# Substitutions in a nanobody against a Streptomyces DeoR-like helix-turn-helix domain

The surface covered by the binder spans the target's N-terminal helix, the end of a later helix and a glycine-rich C-terminal tail. The target is a DeoR-like helix-turn-helix domain-containing protein from Streptomyces, possibly represented here by a single domain, and the binder is a nanobody (VHH).

Target sequence: MPEQITRRGWLLLAIQGEPGPISTGRAEQLLATTPWSCHRNTARKDLRALHRRGLLRAVEANGRRTYTPTITGGGAG

Starting binder: QVQLQESGGGLVQAGGSLRLSCAVSGITSSNYNMYWYRQAPGKQRELVAIIFVGVGPFYADSAKGRFTISRDNTKNTVYLQMDNLKPEDTAVYYCNAESNDLDYWGQGTQVTVSS

The predicted pose of the binder on its target:
């Protein structure tokens, strides 16, 4: 059986494909395209977890919090 | 009981290579994400590389091009191959497994790179 991708792992990959910093709202839109059952806070929890673990850097501007990746790779895998 | 045990650390001259291993026991599936972090004296712990279930590998800028993370599910072991080592790579290296929102940490293995 092939390994199943996790929601948080999928989201990290999707964030790397974004042209710029990502907001919670954009992360919600991305997750909404997936078959996972997502609640309103799912995107916020995933972004916070990724940030806490060092995978995202938080950027504060104009009262808004956005995130950018701190890591590079790994699409060719 | 989940246990992570790092090995493969040691003393190496600059330009040399080391392969770190992280053996995972007590997790009944391969459904966990794996991280390597390092901490040099007087510095904060920093992320080096990750391998997620079905996604990855990813590398911090300091490691890209020199380090390779890999995973052997038959041995339940994650590796960090470190090539072209530099004195600034000197640190205690830790593996970390994330499963079901729980974190499990190894005790660390010392890597020392002499000039």
């Amino acid at each position: 059986m092939p390994e199943q991708i996790t929601r948080r792992g999928w989201l990290l990959l999707a964030i790397q494909g974004e042209p710029g910093p990502i907001s919670t709202g954009r992360a919600e839109q991305l997750l909404a395209t997936t078959p996972w059952s997502c609640h309103r806070n799912t995107a916020r929890k995933d972004l916070r977890a990724l940030h806490r673990r060092g995978l995202l850097r938080a950027v504060e501007a104009n009262g808004r919090r956005t995130y950018t990746p701190t890591i590079t790779g790994g699409g060719a895998g | 009981q989940v246990q992570l045990q790092e090995s493969g650390g040691g003393l190496v001259q600059a330009g040399g290579s080391l392969r770190l291993s992280c053996a995972v026991s007590g997790i009944t599936s391969s459904n966990y994400n794996m991280y390597w972090y390092r901490q040099a004296p007087g510095k904060q712990r920093e992320l080096v590389a990750i391998i997620f279930v079905g996604v990855g590998p990813f590398y911090a800028d300091s490691a890209k091009g020199r380090f390779t993370i890999s995973r052997d599910n038959t041995k339940n072991t994650v590796y960090l191959q470190m090539d072209n080592l530099k004195p600034e790579d000197t640190a205690v290296y830790y593996c970390n497994a994330e499963s079901n929102d729980l974190d499990y940490w190894g005790q660390g293995t010392q890597v020392t790179v002499s000039s």

All structures and binding effects are computed and await experimental testing. Numbering is sequential along each chain, not by an antibody scheme. Each round alters the best design so far and is compared with it, and substitutions are carried forward only where stated.

## Round 1: S30T+G54A+Y59E

Binder S30 lies in CDR1, and G54 and Y59 in CDR2. Their contacts are unknown because the starting design has no reliable pose. Predicted binding is essentially unchanged. T30 grazes target E3, A54 meets target E3 and Q4, and E59 forms a backbone hydrogen bond with target T72, yet these contacts bring no evident advantage.

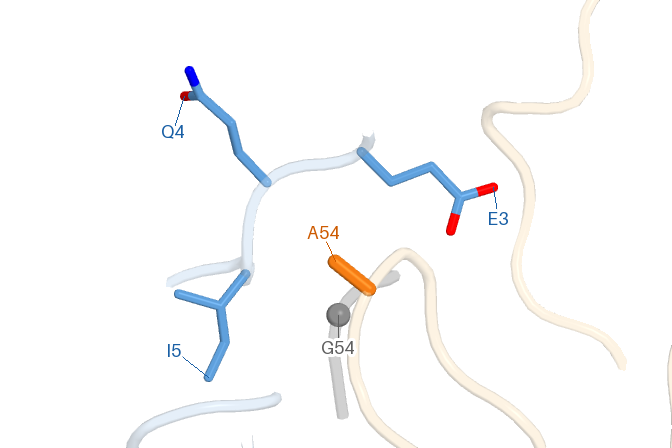
G54A near target E3, Q4 and I5, with the old side chain gray, the new one orange and target residues blue. These views use one predicted model apiece and draw its polar contacts as dashes; the description keeps to bonds found in a majority of the models.

## Round 2: N33P+I50N+G56L

Binder N33 (CDR1), I50 and G56 (CDR2) likewise have no assignable contacts. The combination is predicted to impair binding. The pose remains uncertain, so contacts offer no explanation, although adding a proline and removing a glycine could restrict the loops.

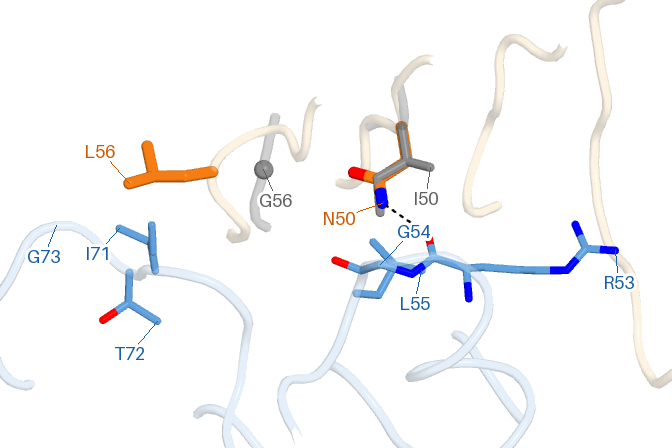
I50N+G56L near target R53, L55 and I71, with the old binder superimposed on the new pose.

## Round 3: I50V

Binder I50, still without defined contacts, is shortened by one carbon. Predicted binding is stronger, and I50V is carried forward. The complex now has a credible pose, in which V50 only brushes target L55. A smaller hydrophobic side chain may let neighboring residues settle against the target.

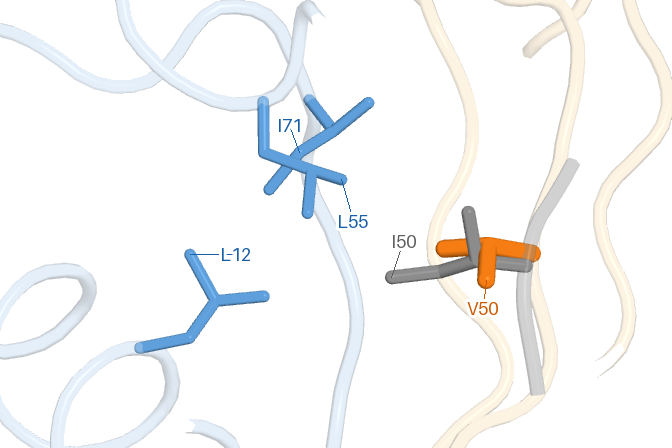
I50V beside target L12, L55 and I71.

## Round 4: P57L

Binder P57 in CDR2 shares a backbone hydrogen bond with target G74. Leucine is predicted to destabilize the complex. L57 keeps that bond and rests against target G77, but binder G54 loses its backbone bond to G77, suggesting a less favorable seating of the tail.

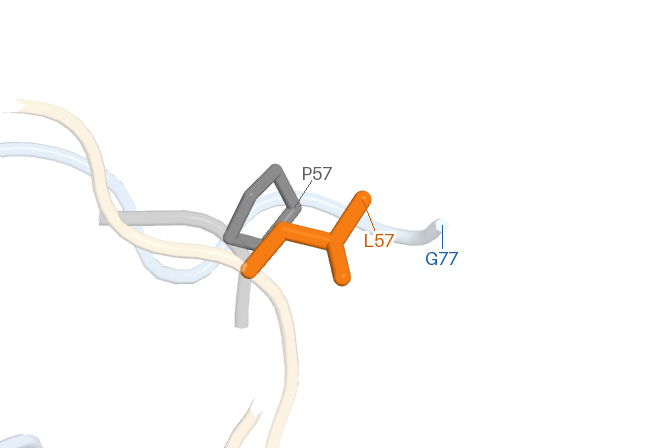
P57L with target G77.

## Round 5: Y35E+F52Y+D103H

Binder Y35 (CDR1) stacks against and hydrogen-bonds to target R53, with which D103 (CDR3) forms a salt bridge. Binder F52 (CDR2) contacts target G9, L12 and L55. This variant is expected to be a weaker binder. E35 takes over the salt bridge and H103 hydrogen-bonds to the arginine, while Y52 loses target L55. A hydroxyl may suit that hydrophobic patch poorly, but no single substitution can be blamed.

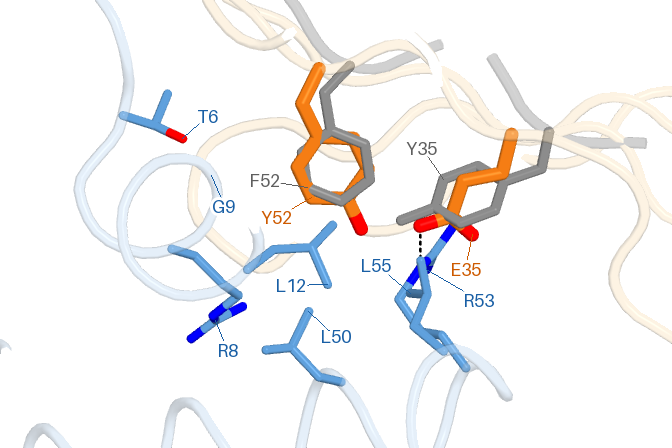
F52Y+Y35E among target G9, L12, R53 and L55.

## Round 6: D103E

The side chain of binder D103, paired with target R53, is lengthened. The substitution is predicted to be tolerated, without a gain, and is not kept. E103 forms salt bridges with target R52 and R53, while binder G54 and F58 each lose a tail contact. Either acid appears adequate here.

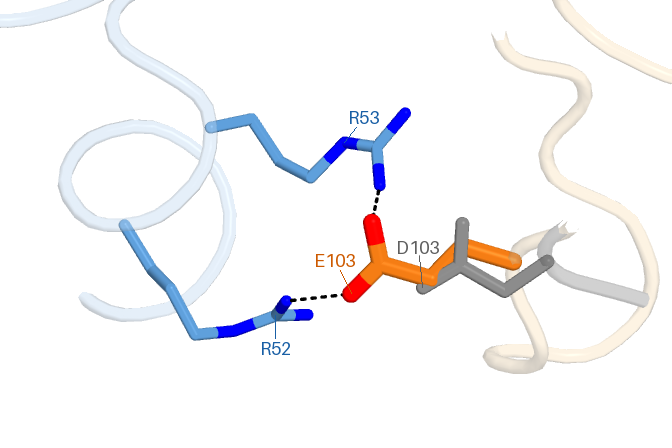
D103E with target R52 and R53.

## Round 7: G54M

Binder G54 makes a backbone hydrogen bond with target G77. Methionine is predicted to improve binding and joins I50V in the best design so far. M54 and binder V53 now lie against target M1, and binder N31 reaches target P2. Packing around the N-terminus may outweigh the loss of the G77 bond and of binder V55's contact with target I5.

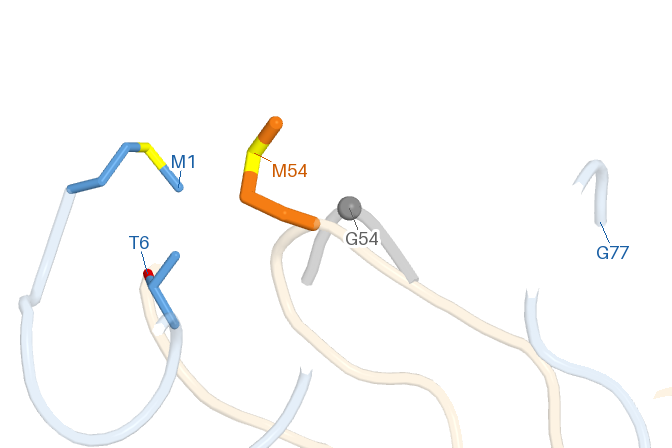
G54M with target M1, T6 and G77.

## Round 8: N31D+F52I+F58H

Binder N31 (CDR1) touches target P2, and F52 covers target G9, L12 and L55. Binder F58 (CDR2) lies between target L12, L13 and Q16 on the helix and I71, G73 and G74 on the tail. Predicted binding is far weaker, and no reliable pose remains. Replacing both phenylalanines probably disrupts the hydrophobic center of the interface, though N31D may contribute.

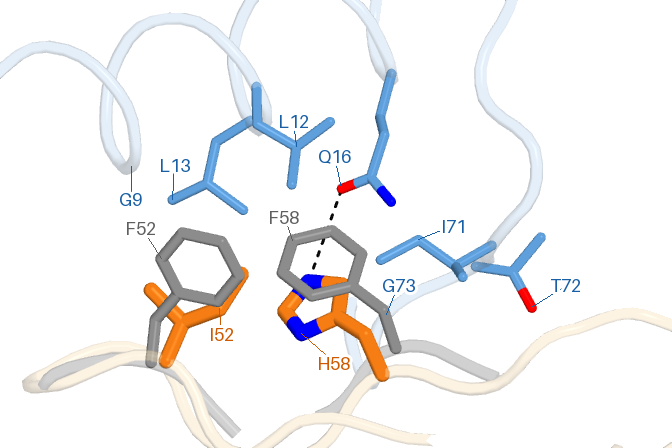
F58H+F52I near target G9, L12, L13, Q16 and I71.

## Round 9: V55S+P57S+F58T

In CDR2, binder V55 contacts target G9 and L13, P57 bonds to the backbone of target G74, and F58 bridges helix and tail. The set is predicted to be severely damaging. The binder again lacks a dependable pose, plausibly because small polar side chains cannot cover the target's leucines.

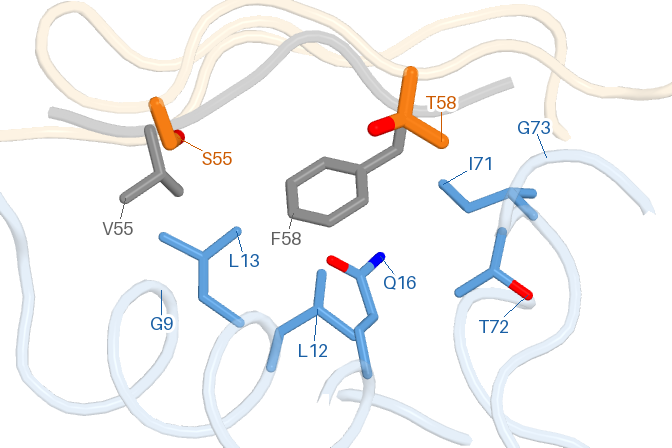
F58T+V55S near target G9, L12, L13 and I71.

## Round 10: V53I+G56N+D101W

In CDR2, binder V53 touches target M1 and G56 skims target G74 to G77. Binder D101 (CDR3) hydrogen-bonds to target Q4 and forms a salt bridge with target R8. A much weaker binder is expected. I53 meets target I5 and N56 meets target G75, but W101 finds no stable partner. The lost charge pair is a likely cost, though it is not tested alone.

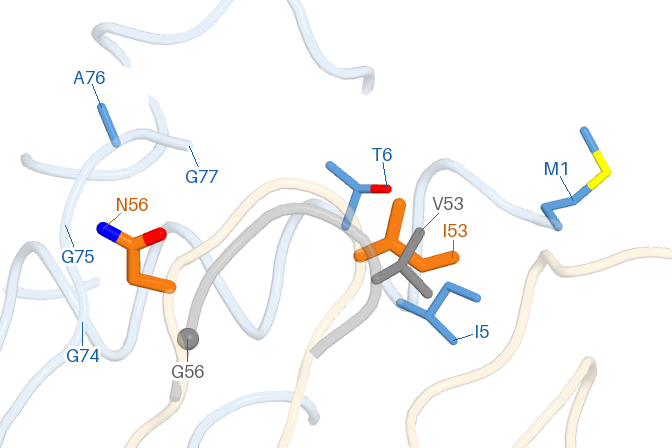
G56N+V53I with target M1, I5 and G74 to G77.

## Round 11: Y32I+F52L+Y59W

Binder Y32 (CDR1) grazes target I5, F52 covers target G9, L12 and L55, and Y59 pairs with the backbone of target T72. Together the substitutions are predicted to destabilize the complex greatly. W59 preserves the backbone bond and adds target G73, but I32 has no lasting contact and L52 hardly reaches target G9 and L12. Aliphatic side chains may be poor replacements for the rings at 32 and 52.

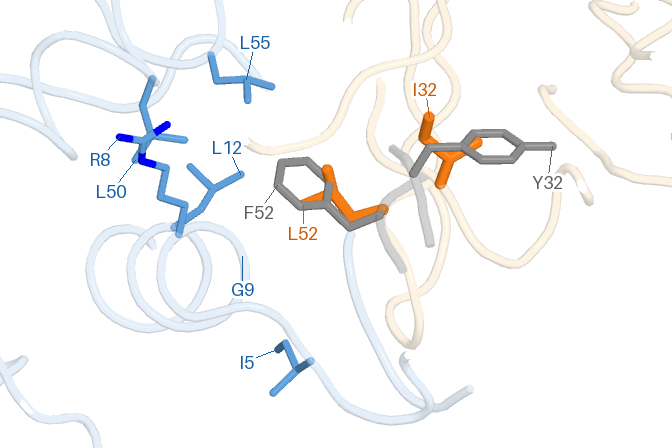
F52L+Y32I near target I5, G9, L12 and L55.

## Round 12: M34A+M54G+P57T

Binder M34 (CDR1) has no persistent target contact, M54 touches target M1, and P57 bonds to the backbone of target G74. The combination is predicted to be advantageous and is carried forward, undoing G54M. A34 remains out of contact, G54 brushes target T6, and T57 retains the backbone bond. Contacts with target M1 and P2 disappear, while binder N33 hydrogen-bonds to the backbone of target I5 and F52 extends to target R8 and L50. The binder may sit more snugly on the helices.

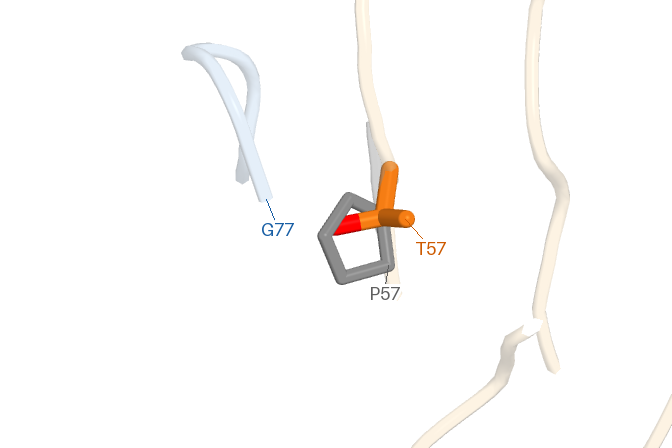
P57T shown with target G77.

## Round 13: T57P

Binder T57, bonded to the backbone of target G74, reverts to proline. Predicted binding is weaker, which gives threonine some credit for the preceding gain. The bond survives, but binder F52 loses target L50, V53 its hydrogen bond to target T6, and V55 its contact with target W10. Since leucine also fared poorly, the small, polar, branched threonine may best support the shape of CDR2.

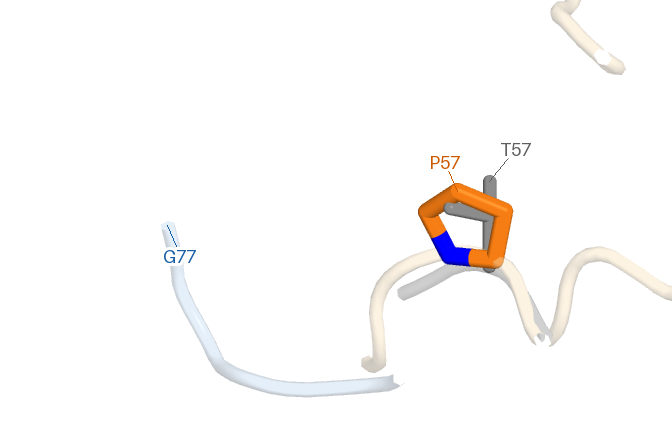
T57P shown with target G77.

## Round 14: V53N

Binder V53 rests on target I5 and hydrogen-bonds through its backbone to target T6. Asparagine is predicted to impair binding. Both interactions persist, so the contacts do not explain the result, though a polar amide is probably a poorer neighbor for isoleucine.

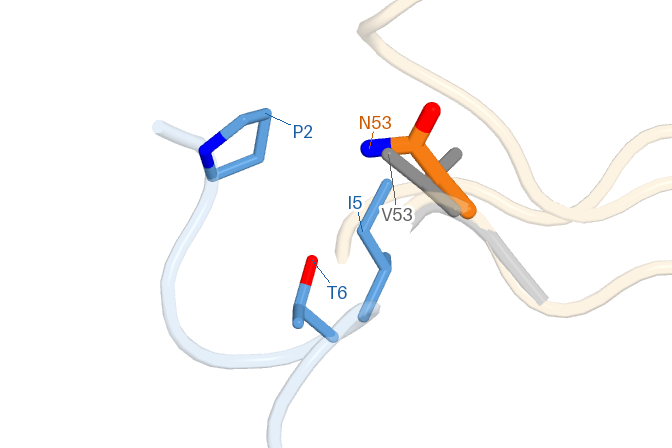
V53N with target P2, I5 and T6.

## Round 15: Y32V+V55Y+Y59S

Binder Y32 lightly touches target I5, V55 sits on target G9, W10 and L13, and Y59 pairs with the backbone of target T72. Predicted binding is much weaker. Y55 adds hydrogen bonds to target T6 and G75, and S59 keeps its backbone pairing, but V32 makes no stable contact. Binder N33 loses its bond to target I5, and F52 loses target R8 and L50. The bulkier Y55 or the missing ring at 32 could shift the binder.

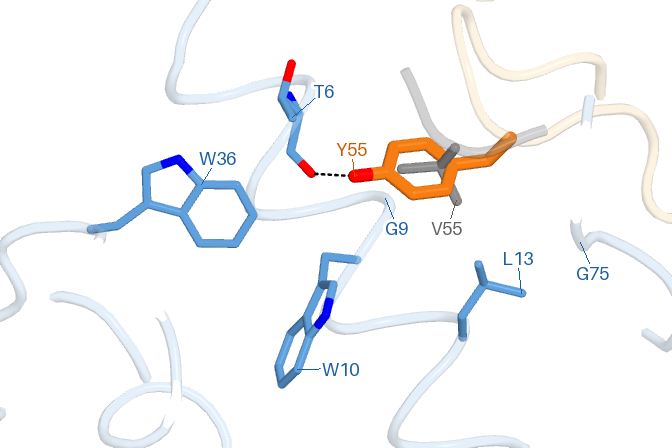
V55Y among target T6, G9, W10, L13 and G75.

## Round 16: Y32N

Binder Y32, with its marginal contact to target I5, is replaced alone. Asparagine is predicted to be highly damaging. N32 has no consistent partner and binder V55 loses target W10, although binder E98 gains a salt bridge with target R53. These shifts seem too small to explain the drop. The isoleucine and valine variants also fared badly, so the tyrosine may brace the binder's own loops.

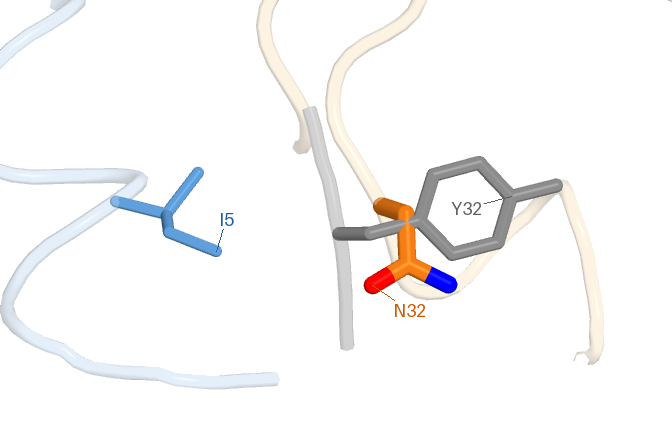
Y32N with target I5.

## What the predictions favor

The best design overall comes from round 12 and differs from the start by M34A+I50V+P57T. It has a confidently modelled interface and far stronger predicted binding.

Final binder: QVQLQESGGGLVQAGGSLRLSCAVSGITSSNYNAYWYRQAPGKQRELVAVIFVGVGTFYADSAKGRFTISRDNTKNTVYLQMDNLKPEDTAVYYCNAESNDLDYWGQGTQVTVSS

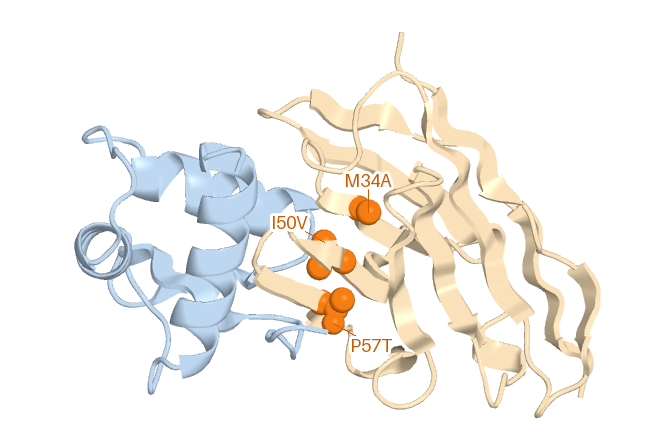
The final complex, with the target pale blue, the binder pale orange and side chains that differ from the start as orange spheres.

The predictions favor a hydrophobic CDR2, with binder F52 over target L12, L50 and L55, and F58 between helix and tail. Valines suit binder positions 53 and 55, against target I5 and L13, as well as position 50. Binder T57 and Y59 hold the tail through backbone bonds to target G74 and T72, with threonine preferred at 57.

At the edges, binder N33 bonds to the backbone of target I5, and acids meet the arginines: binder D101 pairs with target R8, and D103 or E103 with target R53, which binder Y35 and framework Y37 also flank.

The models argue against replacing binder Y32 or introducing polar residues at 53. Less certainly, since these changes came in groups, they disfavor replacing either CDR2 phenylalanine, removing the charge at 101, or putting a polar or bulky residue at 55.